The target is DNA-(apurinic or apyrimidinic site) lyase from Lactobacillaceae.

Target sequence: MRTIGPEPVAEQLTLAYMTATFGKSKKMIKPLLLDQSKIAGIGNIYADETLWMSKIHPMRPANSLTTDEIATLRQNIIDEMAMAIKGHGTTVHSFSTAFGEAGQFQNHLHVYGREGEPCERCGTIIEKIKVAQRGTHFCPLEQRL

Starting binder: MTAADLAKLFAKYAGQGTIEEDAQRVFDEILALNPTIAELEDMKRKTQNARRNMMAGVSIKTEPKITLLDDVIDLLQEEIDRRKRQ

Modelled complex:
Amino acid sequence: MRTIGPEPVAEQLTLAYMTATFGKSKKMIKPLLLDQSKIAGIGNIYADETLWMSKIHPMRPANSLTTDEIATLRQNIIDEMAMAIKGHGTTVHSFSTAFGEAGQFQNHLHVYGREGEPCERCGTIIEKIKVAQRGTHFCPLEQRL
Amino acid sequence: MTAADLAKLFAKYAGQGTIEEDAQRVFDEILALNPTIAELEDMKRKTQNARRNMMAGVSIKTEPKITLLDDVIDLLQEEIDRRKRQ
């Protein structure tokens, strides 16, 4: 039986929990964010976005994060996941509609799907790599190992 | 495969297993059609279009579907690259 981690809300995803859970793990931070037993509800898109907001490279060993980086990451996760529940813009929920539309849509993501485009903060070209078999998007200048 | 065929294929497997497993199953069915490189590129383009359309409304609800589309795009690209090296 797998345990589900805390929801990404302030009263459950506490700083103490983040520090204890991530501060001693040698695993890369992005796979840990995707692990539903560590934090419930974070998927590939929001893992990349919150790491970009926090300026943390997705391959950083979790135990290499400083106390300030953990605090920043926690707050960005809480803020971003609250916005993710609301959603943005026109919503296409079905594959039938998505494949059938000829439209052009824009999104408000900062790194996800933007490889080859300039980072909004510093202008450095966003890169895409594989991390634990997931397409992973990051700014190589601001998010360093 | 047409755009409609691809939509049905994604809908068939989405949510059946992990996203990785679902992506592999979609990809395996595509390969079972014995597609040419040009056909793989065409299916990749159609899948990229669908991904772009879903990303306009990204949310908790659409995120796993977008991730599935991305995984299949990556598998298609890897196969195209592999064949071009041969």

Every structure and effect on binding here is a computational prediction, not a measurement.

Problem: What happens to binding with A11F and E20D? The binder's Ala11, in helix 1, grazes target Phe95, and its Glu20, in helix 2, rests against target Arg134.

Solution: It likely goes down, so the starting design remains the current lead. The mutant cannot be placed reliably. Phenylalanine may crowd the interface, or the shorter aspartate may reach the arginine poorly.

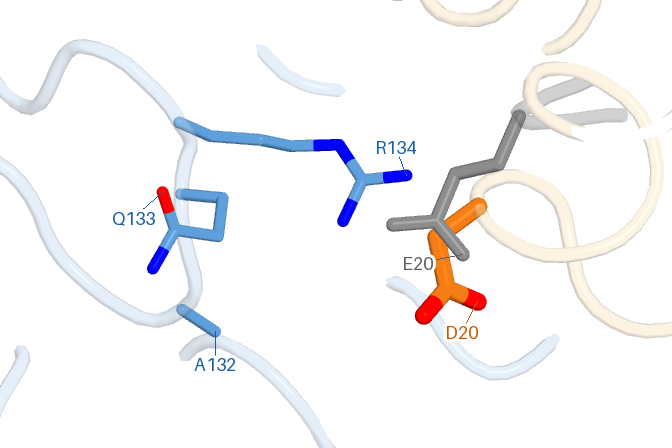
E20D near target Gln133 and Arg134, with the old side chain gray, the new one orange and target residues blue. These views use one predicted model apiece and draw its polar contacts as dashes; the text follows the consensus of the predictions, so the two can differ.

Problem: Are R51F and N53Y worth making in helix 3? Binder Arg51 skims target Tyr112 and Gly113, while binder Asn53 meets target Phe105 and hydrogen-bonds to the backbone of Ala98 and Glu101.

Solution: Probably, yes. A large gain in binding is predicted, and both carry forward. Binder Phe51 settles against target Tyr112 and Gly113, while binder Tyr53 trades the hydrogen bonds for packing against target Val92, Ala98 and Glu101. Either ring may help by burying more surface.

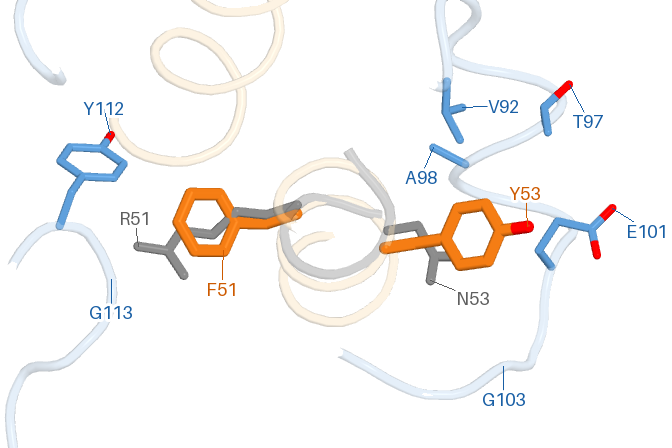
N53Y and R51F with target Val92, Ala98, Glu101, Tyr112 and Gly113.

Problem: Should we expect Y53N and K65E to boost binding? The first removes that new tyrosine. Binder Lys65, in helix 4, touches target His93 and Phe95 and hydrogen-bonds to the histidine's backbone.

Solution: Yes, a boost is likely, and this becomes the current lead. Binder Asn53 bonds to the target backbone at Ala98, Glu101 and Gln104, while binder Glu65 keeps only target Phe95. The asparagine's bonds may outweigh the lysine's, though neither substitution is tested alone.

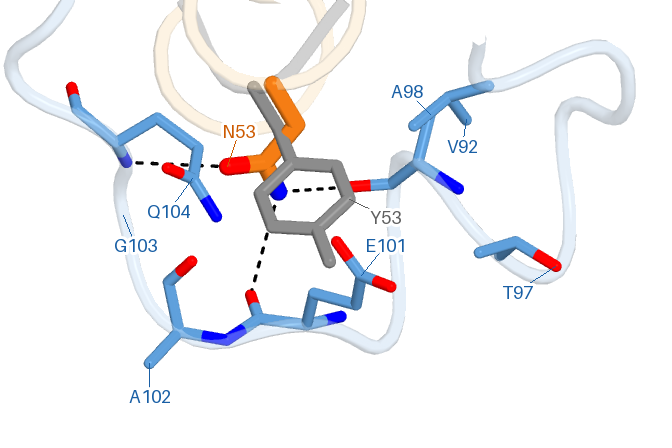
Y53N with target Ala98, Glu101 and Gln104.

Problem: How does binding respond to L6H, T47V, E63V and L69K? Binder Leu6, Thr47 and Leu69 surround target Phe99, the last also touching Phe95. Binder Glu63, in helix 4, hydrogen-bonds to the target backbone at Asn44, Ile45 and Tyr46.

Solution: It likely drops sharply, and the current lead stays. No dependable complex emerges. Valine cannot replace glutamate's hydrogen bonds, and polar side chains probably suit the phenylalanine patch poorly.

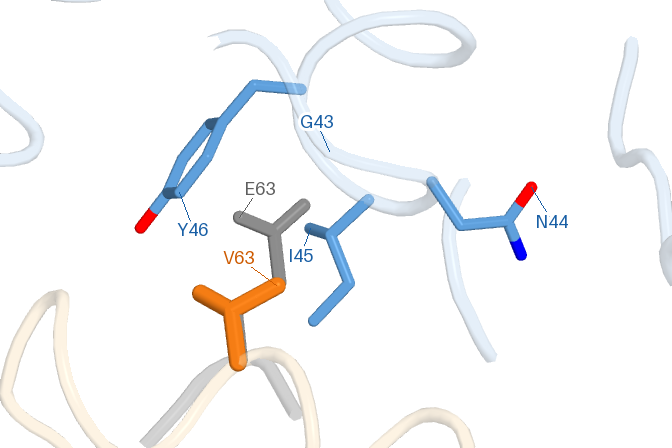
E63V laid onto the earlier design's pose, beside target Gly43 through Tyr46.

Problem: Would K46L and D74Q pay off? Binder Lys46, in helix 3, brushes target Phe99, and binder Asp74, in helix 4, forms a salt bridge with target Lys128.

Solution: Not for binding; little change is expected, and neither is kept. Binder Leu46 stays peripheral, and binder Gln74 only grazes target Lys128, Lys130 and Gly135. This salt bridge appears dispensable, as exposed ones often are.

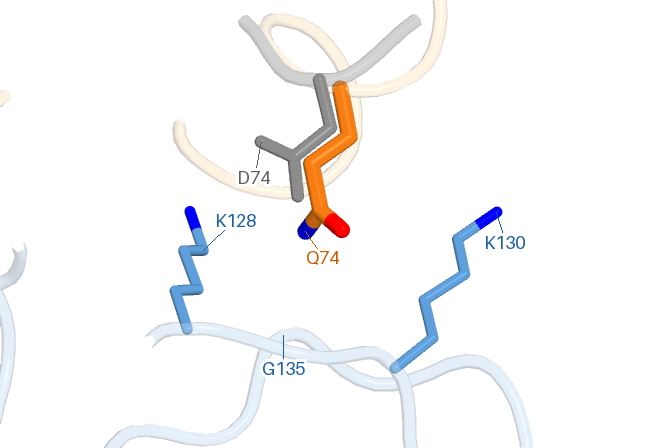
D74Q with target Lys128, Lys130 and Gly135.

Problem: Should F10D, N49S, E63G and D74Q strengthen binding? Binder Phe10 lies against target Phe95 and Phe99, and binder Asn49 bonds to the target backbone at Glu101 and Gly103. The binder's Glu63 and Asp74 hold the backbone bonds and salt bridge described above.

Solution: No, expect a steep decline. The mutant has no trustworthy placement and is dropped. Putting a charge against aromatic rings and removing glutamate's bonds are both plausible causes.

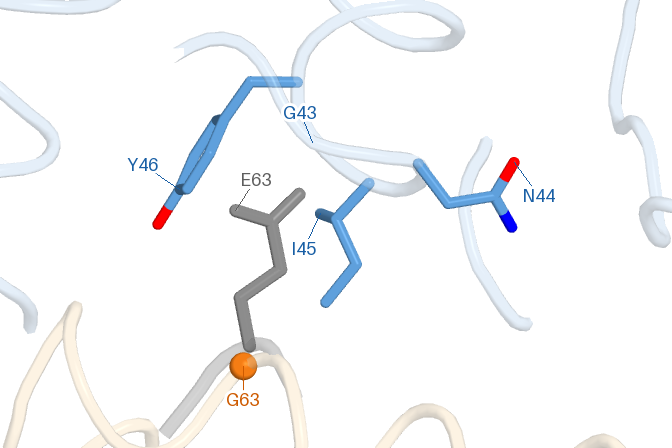
E63G laid onto the earlier design's pose, beside target Gly43 through Tyr46.

Problem: What do Q48E and I60V do to binding? Binder Gln48, in helix 3, has no steady contact. The binder's loop residue Ile60 touches target Met81, Ala84 and Ile85, sharing a backbone hydrogen bond with the alanine.

Solution: It likely falls, so neither is kept. Binder Glu48 still finds no partner, and binder Val60 keeps the backbone bond but loses target Met81. Valine may be too short here, although the added charge could also matter.

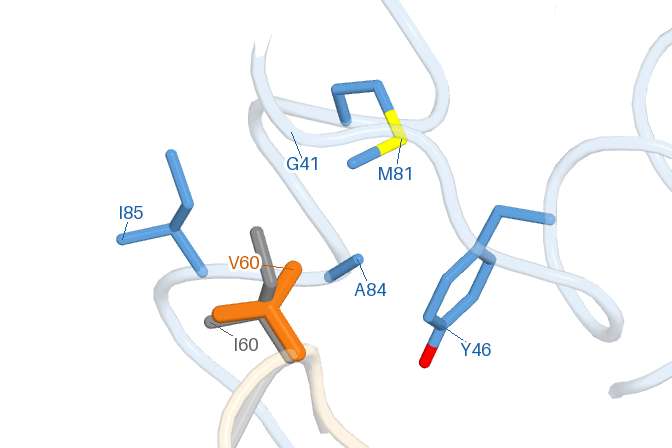
I60V with target Met81, Ala84 and Ile85.

Problem: Is pairing E20D with F51R worthwhile? Binder Glu20 now forms a salt bridge with target Arg134, and binder Phe51 covers target Tyr112 and Gly113.

Solution: Probably not; binding is predicted to fall a long way, and the current lead stands. The binding mode becomes uncertain. A shorter acid may strain the salt bridge, and arginine probably gives up the ring's packing.

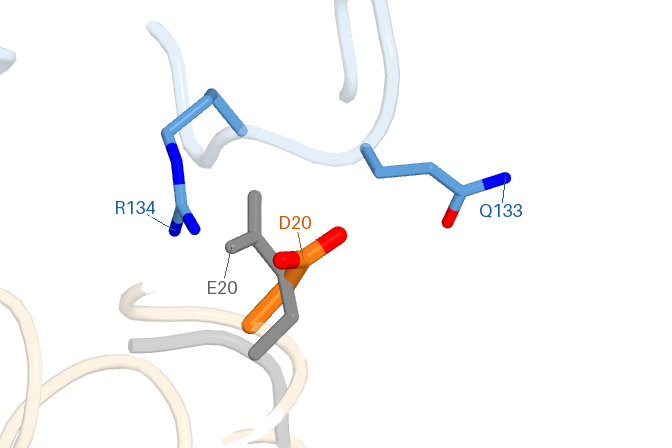
E20D with target Gln133 and Arg134.

Problem: Can we expect a boost from N53Y, M55V, G57S and E65K? Binder Asn53 bonds to the target backbone, and binder Met55, also in helix 3, touches target Leu109 and Tyr112. The binder's loop residue Gly57 skims target His88, Thr90 and Thr91, and its Glu65 meets target Phe95.

Solution: Yes, a gain is likely, and all four carry forward. Binder Tyr53, Ser57 and Lys65 each hydrogen-bond to target His93, the lysine to its backbone. The tyrosine also nestles among target Thr97, Ala98, Glu101 and Phe105, and binder Val55 meets target Asn107. Only M55V and G57S separate this mutant from the earlier tyrosine-bearing lead, so that pair seems to help, perhaps by organizing contacts around the histidine.

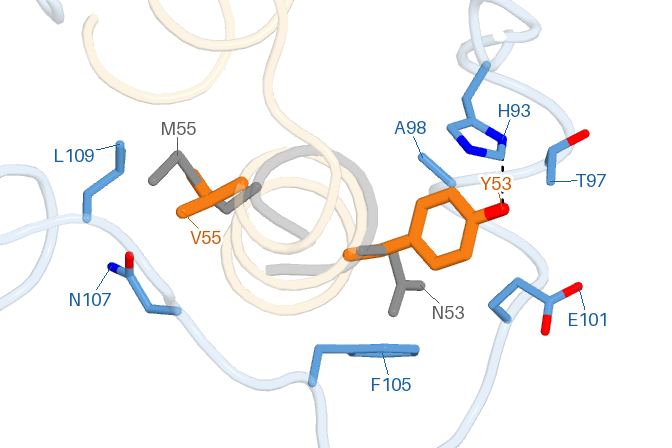
N53Y and M55V with target His93, Phe105, Asn107 and Leu109.

Problem: Where does binding go with Y53M and T62F? Binder Tyr53 holds the contacts just described, while binder Thr62, in helix 4, lightly touches target Val92 and His93.

Solution: It likely goes far down, and the mutant is discarded without a convincing fit. Methionine lacks tyrosine's ring and hydroxyl, and phenylalanine may crowd the same target loop.

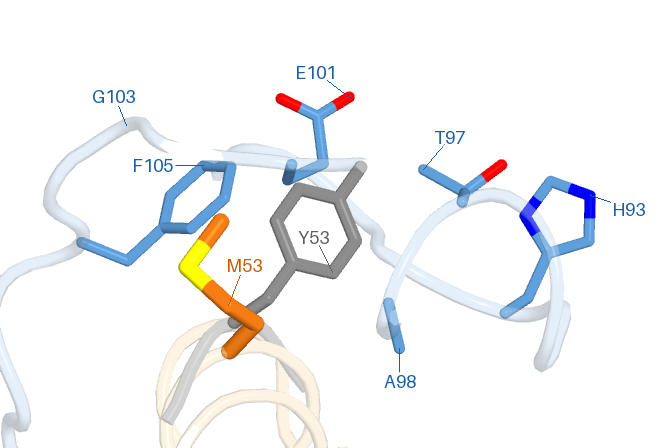
Y53M with target His93, Ala98, Glu101 and Phe105.

Problem: Are A3P, F51V, R52I and K65Y worth it? Binder Ala3 touches target Phe99, binder Phe51 target Tyr112 and Gly113, and binder Arg52 target Phe105. Binder Lys65 bonds to the backbone of target His93.

Solution: Probably not; much weaker binding is predicted, and none is kept. The binder shifts. Its Pro3 retains target Phe99, its Val51 reaches target Ile45, its Ile52 adds target Asn107 and Tyr112, and its Tyr65 adds target Thr90 and Thr91. That packing apparently cannot offset the losses, which include the binder's Glu20 salt bridge and its Ser57 and Lys65 hydrogen bonds.

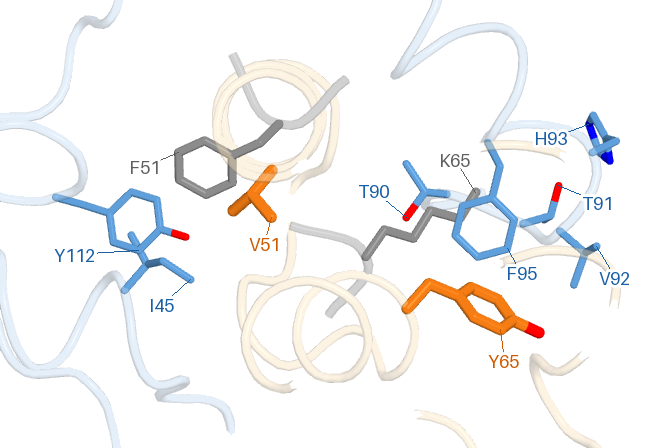
K65Y and F51V with target Ile45, Thr90, His93, Phe95 and Tyr112.

Problem: Should S59Y and I60M improve binding? In the binder's loop, Ser59 brushes target Tyr46 and Ile60 leans on target Met81.

Solution: No, expect a large decline, leaving the current lead in place. With no reliable complex, contacts cannot explain the result, though the loop may lack room for a tyrosine.

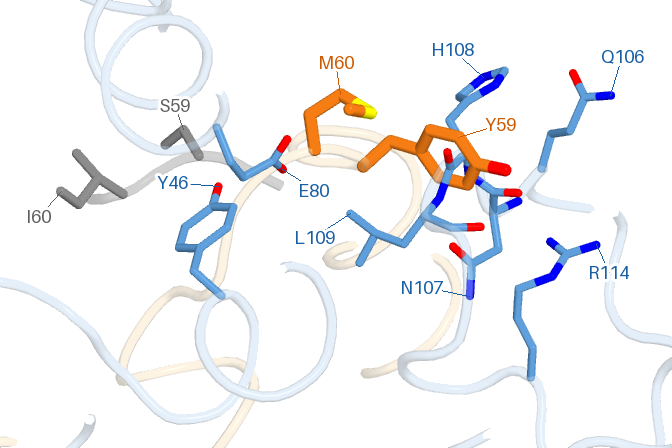
S59Y and I60M laid onto the earlier design's pose, near target Tyr46, Glu80 and Leu109.

Problem: What happens to binding with F10W and F51L? Binder Phe10 sits against target Phe95 and Phe99, and binder Phe51 against target Tyr112 and Gly113.

Solution: It likely falls steeply, so both phenylalanines stay. Binder Trp10 keeps its partners, but binder Leu6 and Thr47 lose target Phe99, and binder Leu51 scarcely reaches target Tyr112. Tryptophan may prop the surfaces apart, while leucine may fill less of the site than a flat ring.

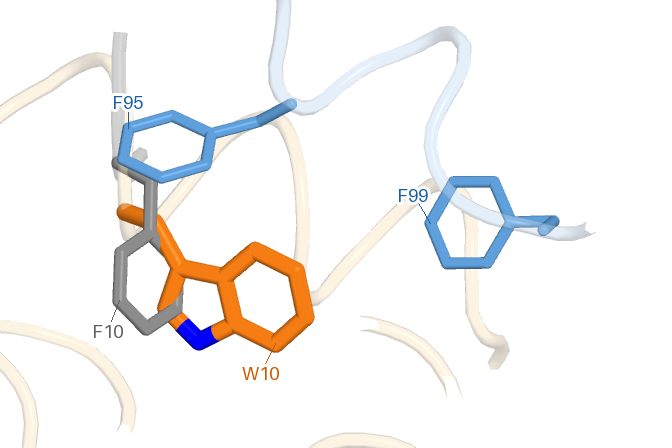
F10W with target Phe95 and Phe99.

Problem: Would R52W and V58Y be a good trade? Binder Arg52 lies along target Phe105, and the binder's loop residue Val58 touches target Leu109.

Solution: Probably not; a large loss of binding is predicted, and neither is adopted. The mutant's position is unresolved, but either bulky ring could be hard to accommodate.

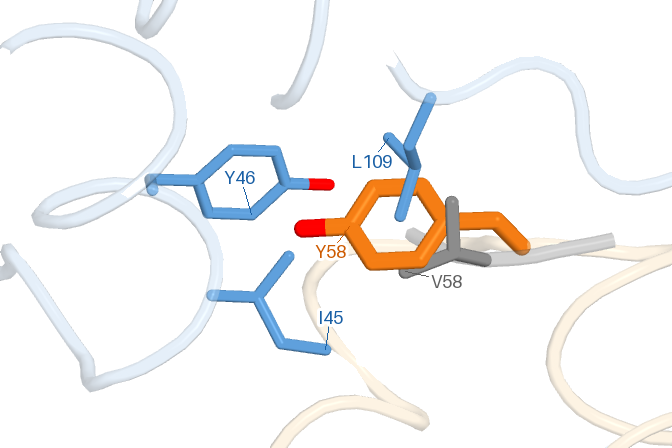
V58Y laid onto the earlier design's pose, near target Ile45, Tyr46 and Leu109.

Problem: Should we expect tighter binding from A7E, A56L, T62P and E63I? Binder Ala7 touches target Phe95 and Phe99, and binder Ala56 target Phe105. Binder Thr62 skims target Val92 and His93, and binder Glu63 bonds to the target backbone from Asn44 to Tyr46.

Solution: No, expect a sharp fall. No credible arrangement appears, and the current lead holds. Buried charge, crowding, a proline-distorted helix and lost hydrogen bonds could each contribute.

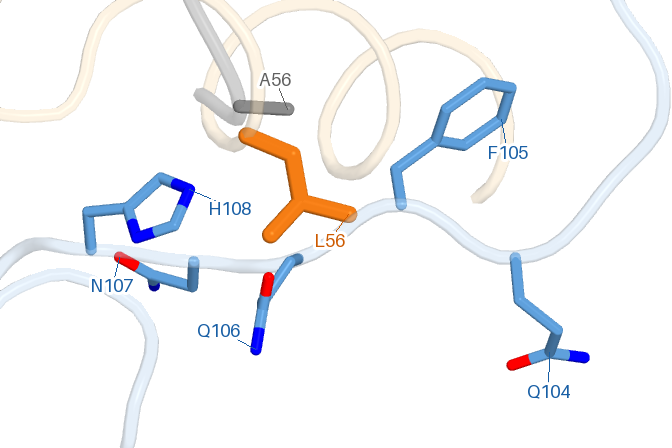
A56L laid onto the earlier design's pose, near target Phe105, Gln106 and Asn107.

Problem: How does binding fare with A11L, K46R, A50L and L68I? Binder Ala50, in helix 3, fits against target Ala98 and Phe99. Binder Ala11 and Leu68 graze target Phe95, and binder Lys46 grazes target Phe99.

Solution: It likely drops a great deal, and none is kept. Binder Leu11 gains packing against target Phe95, but binder Leu50 only brushes that ring, and binder Arg46 and Ile68 make no steady contact. Binder Phe10 and Thr47 lose target Phe99, suggesting that added bulk wedges this patch open.

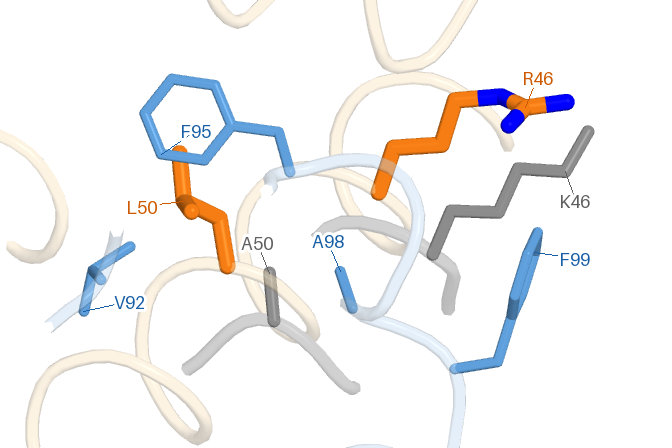
A50L and K46R with target Val92, Phe95, Ala98 and Phe99.

The best design carries R51F, N53Y, M55V and G57S, and is predicted to bind far better than the start, with a confidently modelled interface: MTAADLAKLFAKYAGQGTIEEDAQRVFDEILALNPTIAELEDMKRKTQNAFRYMVASVSIKTEPKITLLDDVIDLLQEEIDRRKRQ

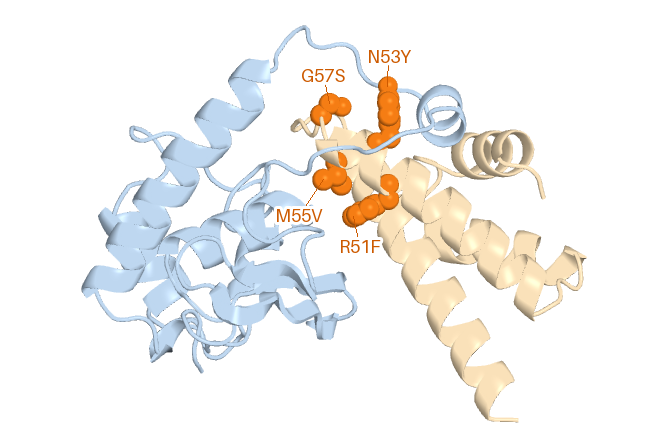
The final complex, with the target pale blue, the binder pale orange and side chains that differ from the start as orange spheres.

The predictions favor a snug, largely nonpolar cradle for target Phe95 and Phe99, built from binder Leu6, Phe10, Thr47 and Leu69, with small alanines at 7 and 50. They also favor binder Phe51 against target Tyr112 and Gly113, and binder Tyr53, Ser57 and Lys65 hydrogen-bonding to target His93. The case for that tyrosine depends on context, and it does best alongside binder Val55 and Ser57.

The preferred designs keep binder Glu63 bonded to the target backbone at Asn44 through Tyr46, binder Glu20 reaching target Arg134, and binder Ile60 against target Met81, whereas the binder's Asp74 salt bridge looks optional. Although substitutions tested in groups leave individual blame uncertain, the predictions argue against adding charge or bulk to the cradle, putting large rings at binder loop positions 58 and 59, or replacing either glutamate.